# Side-chain swaps in a minibinder against a SUKH-1 protein

The target was an SMI1 / KNR4 family (SUKH-1) protein from Micromonospora.

Target sequence: MPARRPMMDGSDSPMDVAYIRRWREDITACLDRLLPGFEVRFGYPPGRHTIGGPAGEEELASLAGMRPPDDLLAWYRQVREVSLPDVGNGYFIHDPGLVLHREVTSIRGRFTADVVVFASDGGGTLFAVEAVTGSPVYRLPAGEIVAGVYRSDDPRFDVVAENLTGFLDRLRDAVEVFAATGAPGDL

Starting binder sequence: MTLEEILKAFAPEIKEFARNTDFPQYRIPLLSEDGKKVYKLRLWREDGEIKMKIWEIDAEIFFRR

The predicted pose of the binder on its target:
């Protein structure tokens, strides 16, 4: 009766390729509904919306050299970047070069951690994973940055997701709501 | 708003975008003083240079969404 629960011998694996493929399909379907007629609906023309293919081998090697969380590396093996400039104020998942050369590397105050910035919105918010484990994902609204250290008293400086999968789920939800209603999501 | 007034209003965001290289783009709306127009600023980087575009949108359309 006692559960045979040997430690999950490392098989608690990072992000599943099938999940990433489904995520790409779901966002693409939303864009297919959003972009036709966009200018009539919103009063300005949309920019280019992109979900990239896999990052190149040299980019992945460079990124692996900084020892990112396993989920983040797994993501970049499938998706080099995401650019959704006209979903709300824009949402972006950064390419490996931008990740490698990020300005913010740690946060202090309400939370204190080393982080890897990997995403942003067009309104001045950054998103970052905890640097060792990839958990949690922090929202970094506009704040003070001194020598790579981010600080803010803004109550939106908070955990936005438990991990990268949770962040991607929330981003997909925000894209779906925007495509359906024209209302910006809360991410 | 005149072009000069629009650019002055966006100057802090342009400066912050230039200073903070974590951001691939900014996309910022600004409502005119009379409430009739929204000016949407796009900032991005291309070949090491900062690029800018501004659209003027009727506020009625922008908020109708």
């Amino acid at each position: 009766m006692p559960a045979r629960r040997p430690m999950m011998d490392g098989s608690d694996s990072p992000m599943d390729v099938a999940y990433i493929r489904r995520w790409r399909e779901d966002i693409t379907a939303c864009l297919d509904r959003l972009l036709p007629g966009f200018e009539v609906r919103f009063g300005y023309p949309p920019g280019r919306h992109t979900i990239g293919g896999p990052a190149g081998e040299e980019e992945l090697a460079s990124l692996a050299g900084m020892r990112p969380p396993d989920d983040l590396l797994a993501w970049y093996r499938q998706v080099r970047e995401v650019s959704l400039p006209d979903v709300g104020n824009g949402y972006f998942i950064h390419d490996p070069g931008l990740v490698l050369h990020r300005e913010v590397t740690s946060i202090r105050g309400r939370f204190t951690a080393d982080v890897v910035v990997f995403a942003s919105d067009g309104g001045g918010t950054l998103f970052a994973v905890e640097a060792v484990t990839g958990s949690p994902v922090y929202r970094l609204p506009a704040g003070e940055i001194v020598a790579g250290v981010y600080r803010s008293d803004d109550p939106r400086f908070d955990v936005v997701a438990e991990n990268l999968t949770g962040f991607l789920d929330r981003l997909r939800d925000a894209v779906e709501v925007f495509a359906a209603t024209g209302a910006p999501g809360d991410l | 708003m005149t072009l000069e007034e629009i650019l002055k209003a966006f100057a802090p965001e342009i400066k912050e975008f230039a200073r903070n290289t974590d951001f691939p783009q900014y996309r910022i709306p600004l409502l005119s003083e009379d409430g009739k127009k929204v000016y949407k600023l796009r900032l991005w980087r291309e070949d090491g240079e900062i690029k800018m575009k501004i659209w003027e949108i009727d506020a009625e359309i922008f908020f109708r969404r």

All structures and changes in binding described here came from computation, not from measurement.

## R64Y

Swapping Arg64 for tyrosine in the binder's second helix was predicted to be neutral. The arginine had hydrogen-bonded to the backbone of target Val40, whereas tyrosine found no lasting partner, and binder Arg65 now leaned on target Arg41. The bond appeared dispensable, and the parent sequence was unchanged.

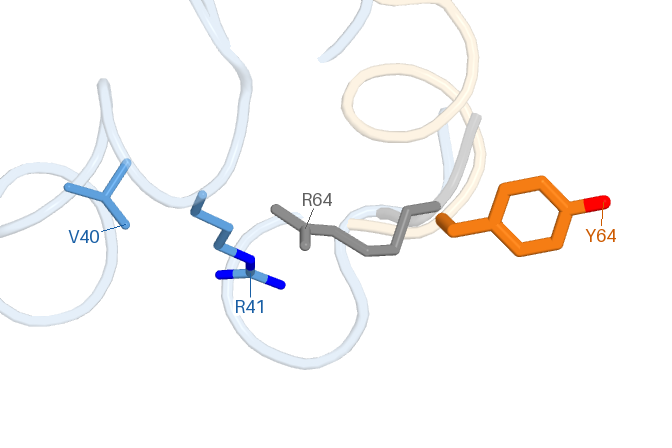
R64Y is shown with the old side chain in gray, the new one in orange, and target Val40 and Arg41 in blue. Throughout, dashed lines are the polar contacts of just the one model drawn; the text follows the consensus of the predictions, so the two can differ.

## F23Y and I57L

This mutant, pairing F23Y in a binder loop with I57L in the third strand, came out far behind in the prediction. Phe23 had rested against target Ser120, Gly124, Thr125 and Leu126; tyrosine bonded to the Gly124 backbone but left Ser120 and Thr125. Binder Leu57 kept target Tyr44 but lost Gly43, and binder Trp55 lost target Pro45. Either swap could have been responsible.

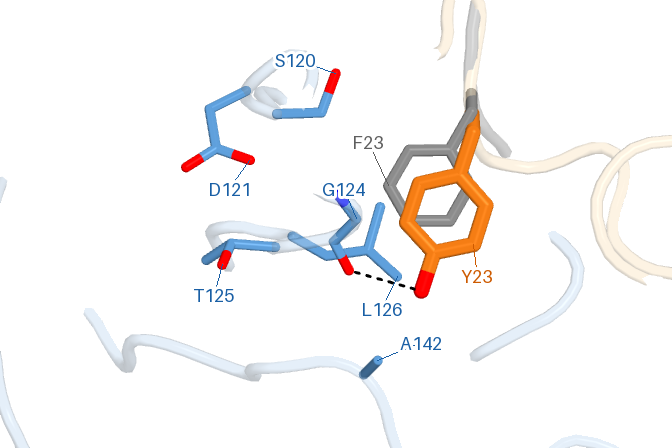
F23Y is shown with target Ser120, Gly124, Thr125 and Leu126.

## P24W and R27Q

Together, P24W in the binder's loop and R27Q in its first strand were predicted to be deleterious. Proline had nestled against target Phe92, His94 and Leu98, and the bulkier tryptophan lost His94. Glutamine gave up arginine's salt bridge to target Asp86, although it added a bond to the backbone of target Asn89. The costs could not be separated.

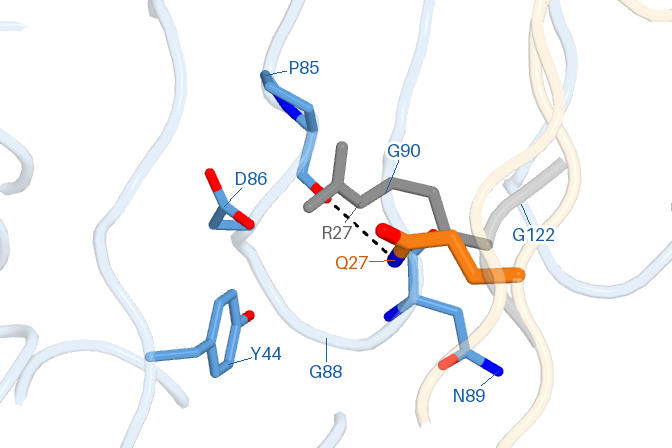
R27Q appears with target Pro85, Asp86, Asn89 and Gly122.

## D22S

The loop swap D22S came out level with the parent sequence in the prediction and was not kept. Binder Asp22 had touched target Arg102, Glu103 and Leu126 and bonded to the backbones of Glu103 and Val104. Serine simply bonded to Glu103, while binder Thr21 gained bonds to target His101 and Glu103. These bonds, and less charge repulsion from Glu103, may have offset the losses.

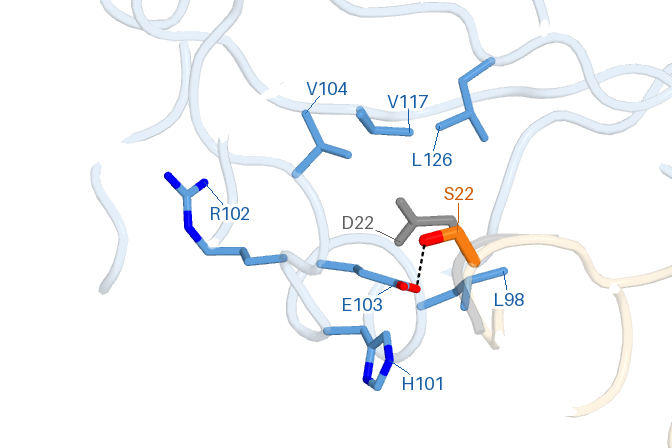
D22S is drawn with target His101, Arg102, Glu103 and Val104.

## Q25A

Trimming the binder's loop residue Gln25 to alanine was predicted to be strongly deleterious. Both residues touched target Phe92. Elsewhere, binder Lys40 traded its hydrogen bond with target Tyr44 for one with Asn89, and binder Arg42 engaged target Pro45 and Asp86. These contacts did not readily explain so large a drop.

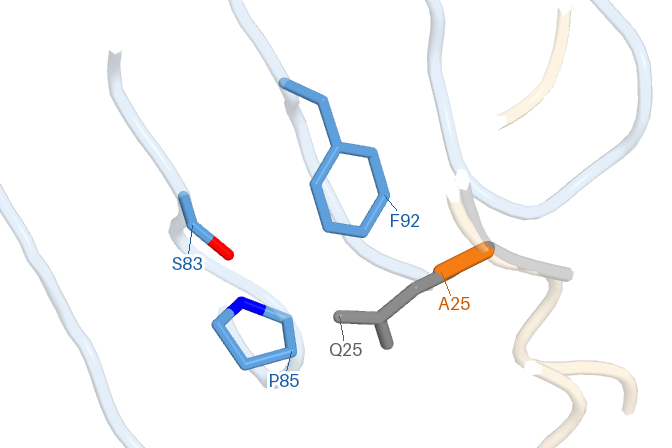
Q25A is shown with target Ser83, Pro85 and Phe92.

## D22K

The charge-reversing loop swap D22K fell far behind in the prediction. Aspartate had bonded to the backbones of target Glu103 and Val104, but the lysine mutant could not be placed reliably on the target. Since serine had been tolerated, the trouble probably lay in adding a long, positive side chain near target Arg102.

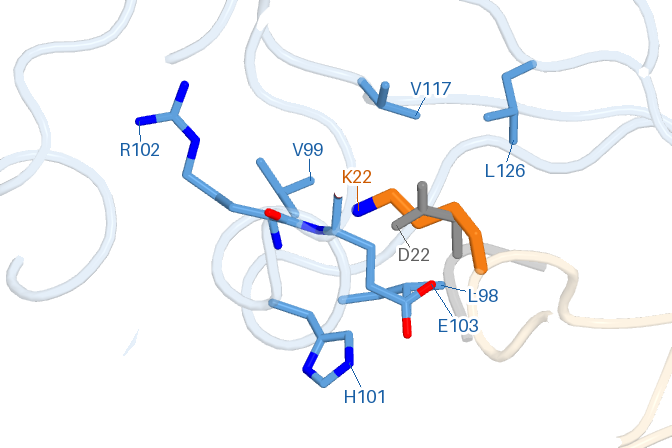
D22K appears with target Arg102, Glu103 and Leu126.

## Y26T

In the binder's first strand, Y26T was predicted to be deleterious. Tyrosine had lain against target Gly124, while threonine instead bonded to the backbone of target Gly122. Glycine leaves the backbone accessible to a flat ring, and the new hydrogen bond apparently did not make up for that packing.

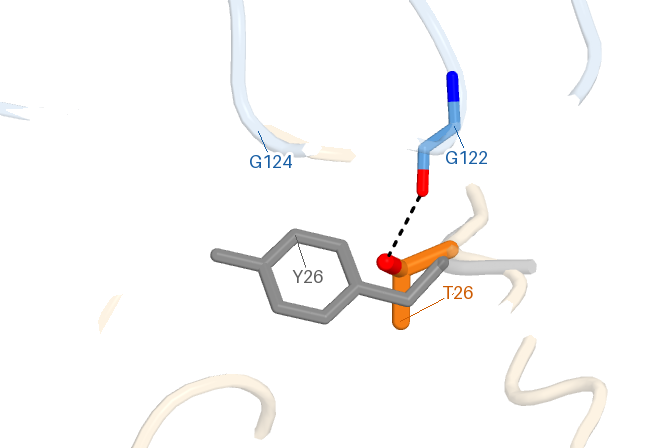
Y26T is drawn with target Gly122 and Gly124.

## R65S

At the binder's C-terminus, R65S was neutral in the prediction and was not carried forward. Arginine had rested on target Phe42, whereas serine only grazed target Thr181. Chain ends are often mobile, which may be why this contact mattered little.

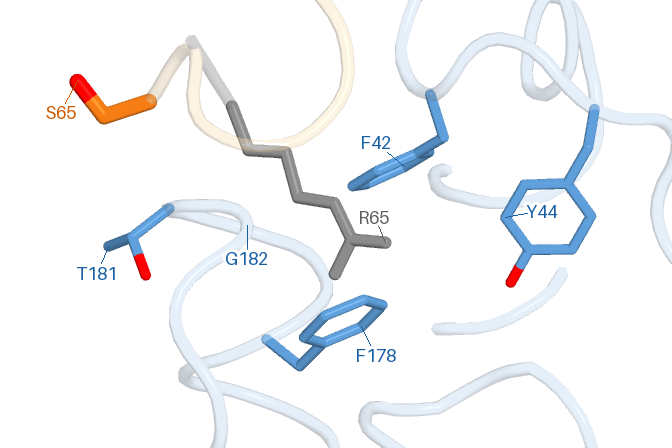
R65S is shown with target Phe42 and Thr181.

## P24Q and R64F

The mutant carrying P24Q in the loop and R64F in the second helix was predicted to be strongly deleterious. No dependable binding arrangement emerged to replace proline's fit against target Phe92, His94 and Leu98, or arginine's bond to target Val40. The earlier tolerance of tyrosine at binder position 64 cast suspicion on P24Q, though that swap was not tested alone.

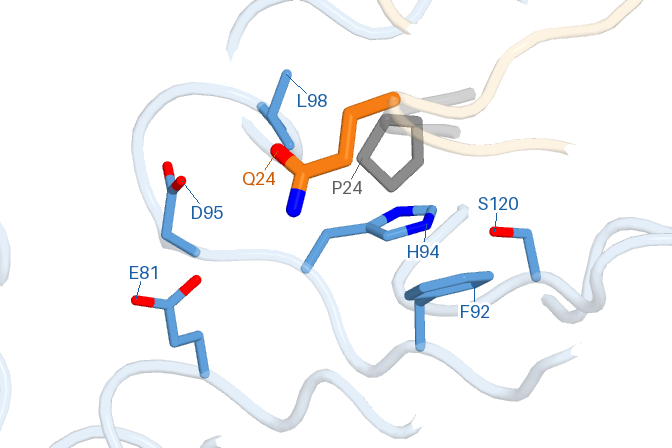
P24Q appears with target Phe92, His94 and Leu98.

## R64L

R64L came out neither ahead nor behind in the prediction, so the parent sequence stood. Like tyrosine, leucine lost the bond to target Val40 and made no persistent contact, again suggesting that this helix position contributed little.

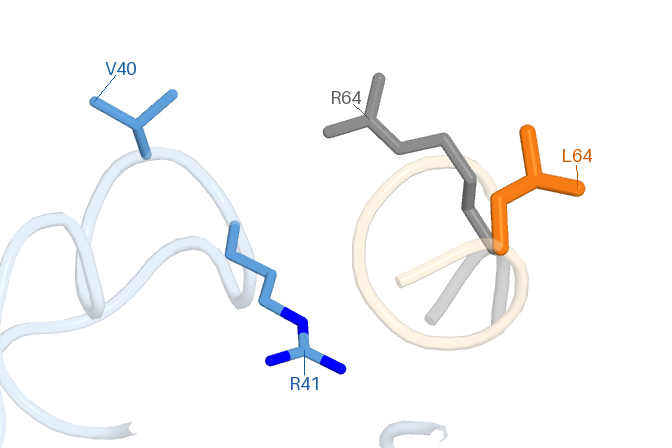
R64L is drawn with target Val40 and Arg41.

## F23W

Enlarging the binder's Phe23 to tryptophan was predicted to be deleterious. As with tyrosine, the ring bonded to the backbone of target Gly124 and stayed against Leu126, but lost Ser120 and Thr125. Binder Tyr26 gained contact with target Gly123. This stretch of the target seemed to accommodate larger rings poorly, even those offering a hydrogen bond.

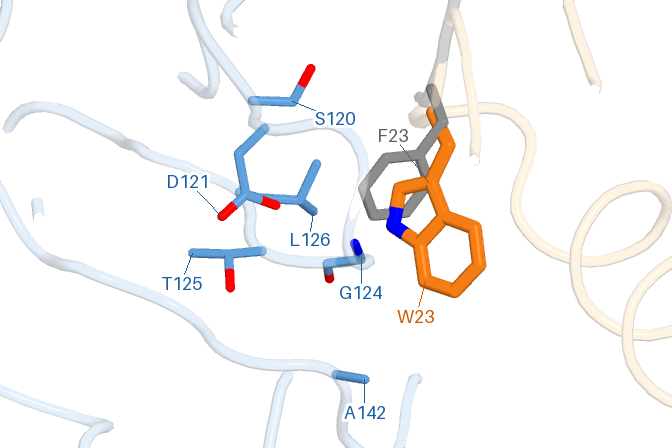
F23W is shown with target Ser120, Gly124, Thr125 and Leu126.

## L3E and F23S

Combining L3E in the binder's first helix with F23S in its loop was predicted to be beneficial. Neither leucine nor glutamate at position 3 made lasting contact with the target, and Ser23 only brushed target Ser120, Asp121 and Leu126. However, binder Asn20 gained a hydrogen bond to the backbone of target Gly124, and binder Thr21 gained one to target Glu103.

Removing the ring may have let the loop settle differently, but an effect of Glu3 on the binder itself could not be excluded. Both swaps entered the parent sequence.

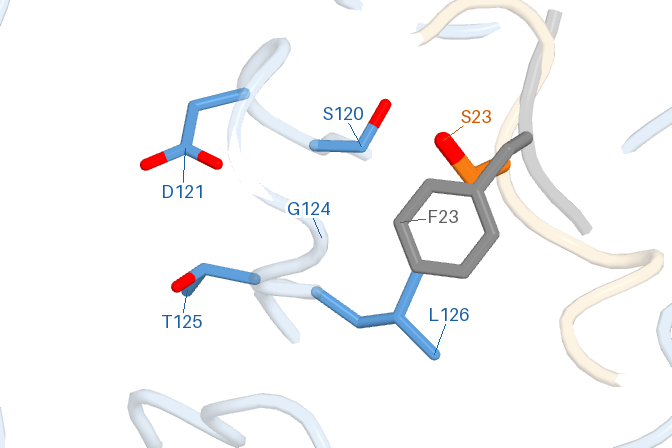
F23S appears with target Ser120, Asp121, Gly124 and Leu126.

## Y26N and W55I

Against the new parent sequence, the strand swaps Y26N and W55I came out behind in the prediction. The binder shifted, with its residue 26 leaving target Gly124 to bond with Pro85, Asn89 and Gly122. Binder Ile55 reached target Tyr44 but, unlike tryptophan, not Pro45, and the bonds recently gained by binder Asn20 and Thr21 disappeared. Losing either aromatic ring might have unsettled the fit.

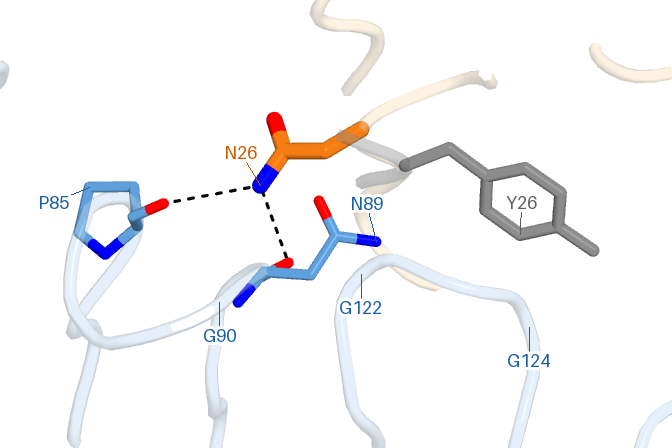
Y26N is drawn with target Pro85, Asn89, Gly122 and Gly124.

## R27N

In the first strand, R27N came out ahead in the prediction and joined the parent sequence. Asparagine preserved the bonds to the backbones of target Pro85 and Gly122, and it both touched target Asn89 and bonded to its backbone. The salt bridge to target Asp86 passed from binder Arg27 to binder Arg42, which also bonded to target Pro85.

The short amide seemingly added contacts while letting another arginine supply the charge. Glutamine, tested alongside P24W, had made similar contacts without drawing in Arg42.

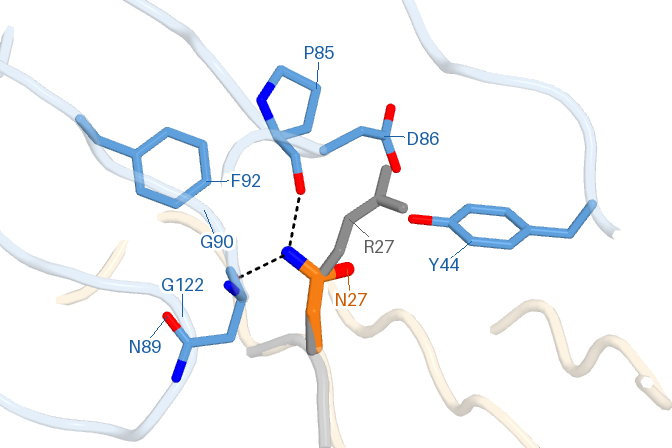
R27N is shown with target Pro85, Asp86, Asn89 and Gly122.

## K40Y

K40Y, in the binder's second strand, was predicted to be neutral and was not adopted. Lysine had both lain against target Tyr44 and hydrogen-bonded to it, while tyrosine kept only the packing. Covering that ring was perhaps sufficient.

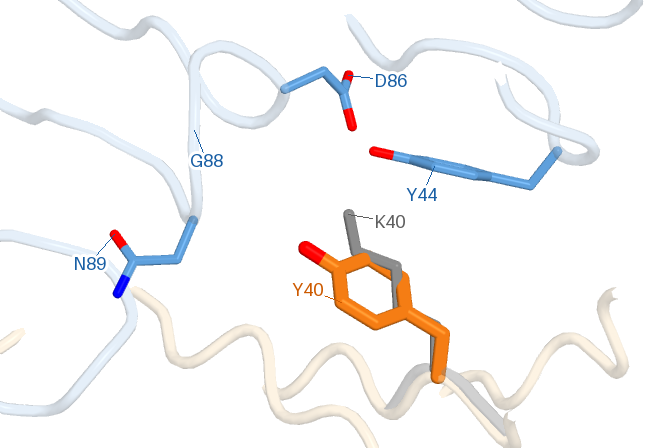
K40Y appears with target Tyr44, Asp86 and Asn89.

## D22F and Q25E

The prediction put the loop mutant with D22F and Q25E behind the parent sequence. Phenylalanine added contact with target Val117 but could not reproduce aspartate's bonds to the backbones of target Glu103 and Val104. Glutamate still touched target Phe92. Binder Asn20, Lys40 and Arg42 also lost hydrogen bonds, suggesting a wider disturbance that either swap might have caused.

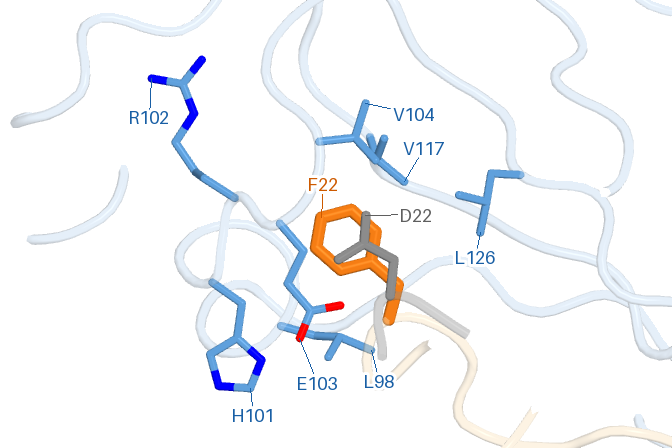
D22F is drawn with target Glu103, Val104, Val117 and Leu126.

## Q25V

The loop swap Q25V was predicted to be neutral, leaving the parent sequence as it was. Valine maintained the contact with target Phe92. Binder Asn20 lost its bond to target Gly124, binder Asn27 exchanged packing on target Asn89 for a further hydrogen bond, and binder Arg42 settled against target Pro85. Given alanine's result in an earlier parent sequence, position 25 may have needed some bulk more than an amide.

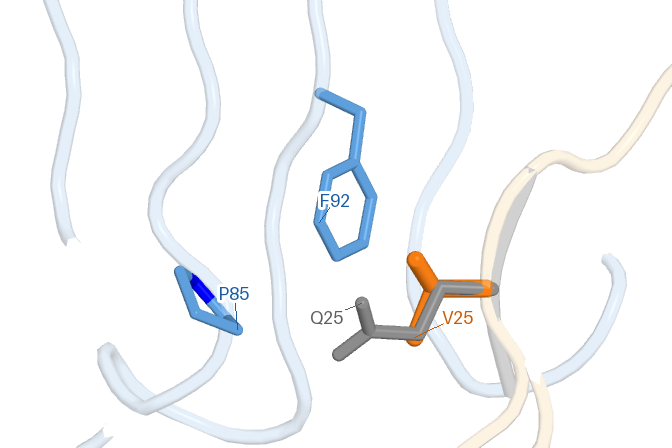
Q25V is shown with target Pro85 and Phe92.

## P24D and K40S

With P24D in the loop and K40S in the second strand, this mutant came out far behind in the prediction. Its placement was too uncertain to assign contacts. Aspartate would plausibly suit target Phe92 and Leu98 less well than proline, and serine might not reach target Tyr44 as lysine had, but neither effect was isolated.

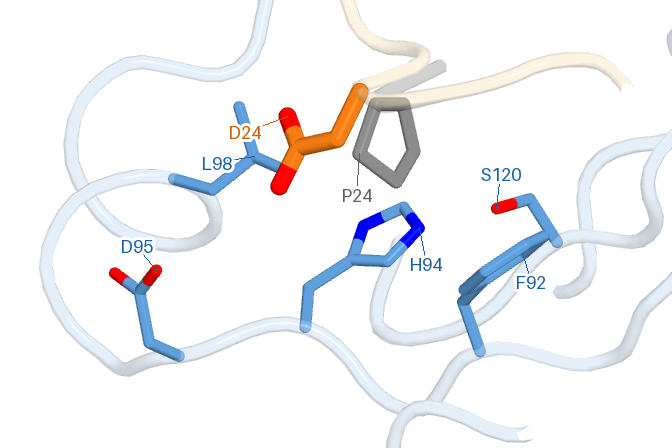
P24D is laid onto the parent sequence's pose, with target Phe92, His94 and Leu98.

## The final design and what the target wants

The best design carried L3E, F23S and R27N, and it came out far ahead of the starting binder in the prediction.

Final binder sequence: MTEEEILKAFAPEIKEFARNTDSPQYNIPLLSEDGKKVYKLRLWREDGEIKMKIWEIDAEIFFRR

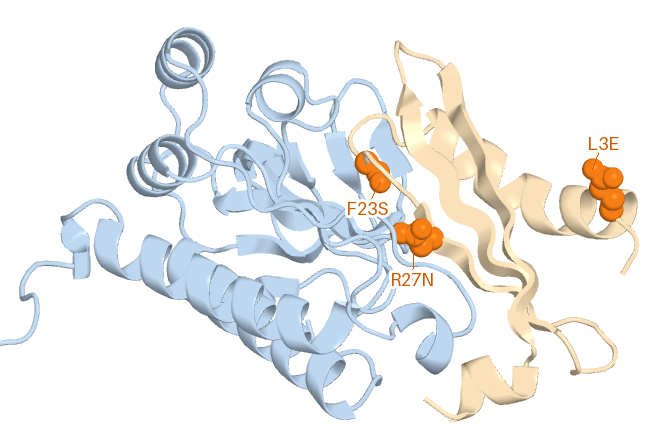
The whole final complex is shown with the target in pale blue, the binder in pale orange, and side chains that differ from the start as orange spheres.

The predictions favored an interface centered on the binder's loop and first strand. Proline at position 24 fitted target Phe92, His94 and Leu98, and every mutant replacing it fell behind, though each carried another swap. Position 25 accepted glutamine or valine against target Phe92, while position 26 favored tyrosine over target Gly124. Short hydrogen-bonding side chains suited position 22, with aspartate or serine beside target Glu103, and position 27, with asparagine beside target Pro85 and Asn89. Serine was favored at position 23, at least when paired with Glu3.

Around this center, binder Arg42 paired with target Asp86. Binder Lys40, Trp55 and Ile57 covered target Tyr44, and binder Ile61 met target Phe42, although their individual importance remained uncertain. Binder positions 40, 64 and 65 tolerated the single swaps tried.

The predictions argued against lysine at binder position 22, a larger ring at 23, alanine at 25 and small polar residues at 26. They favored compact polar side chains where the target offered backbone hydrogen bonds, provided the binder kept its packing against target Phe92, Leu98 and Gly124.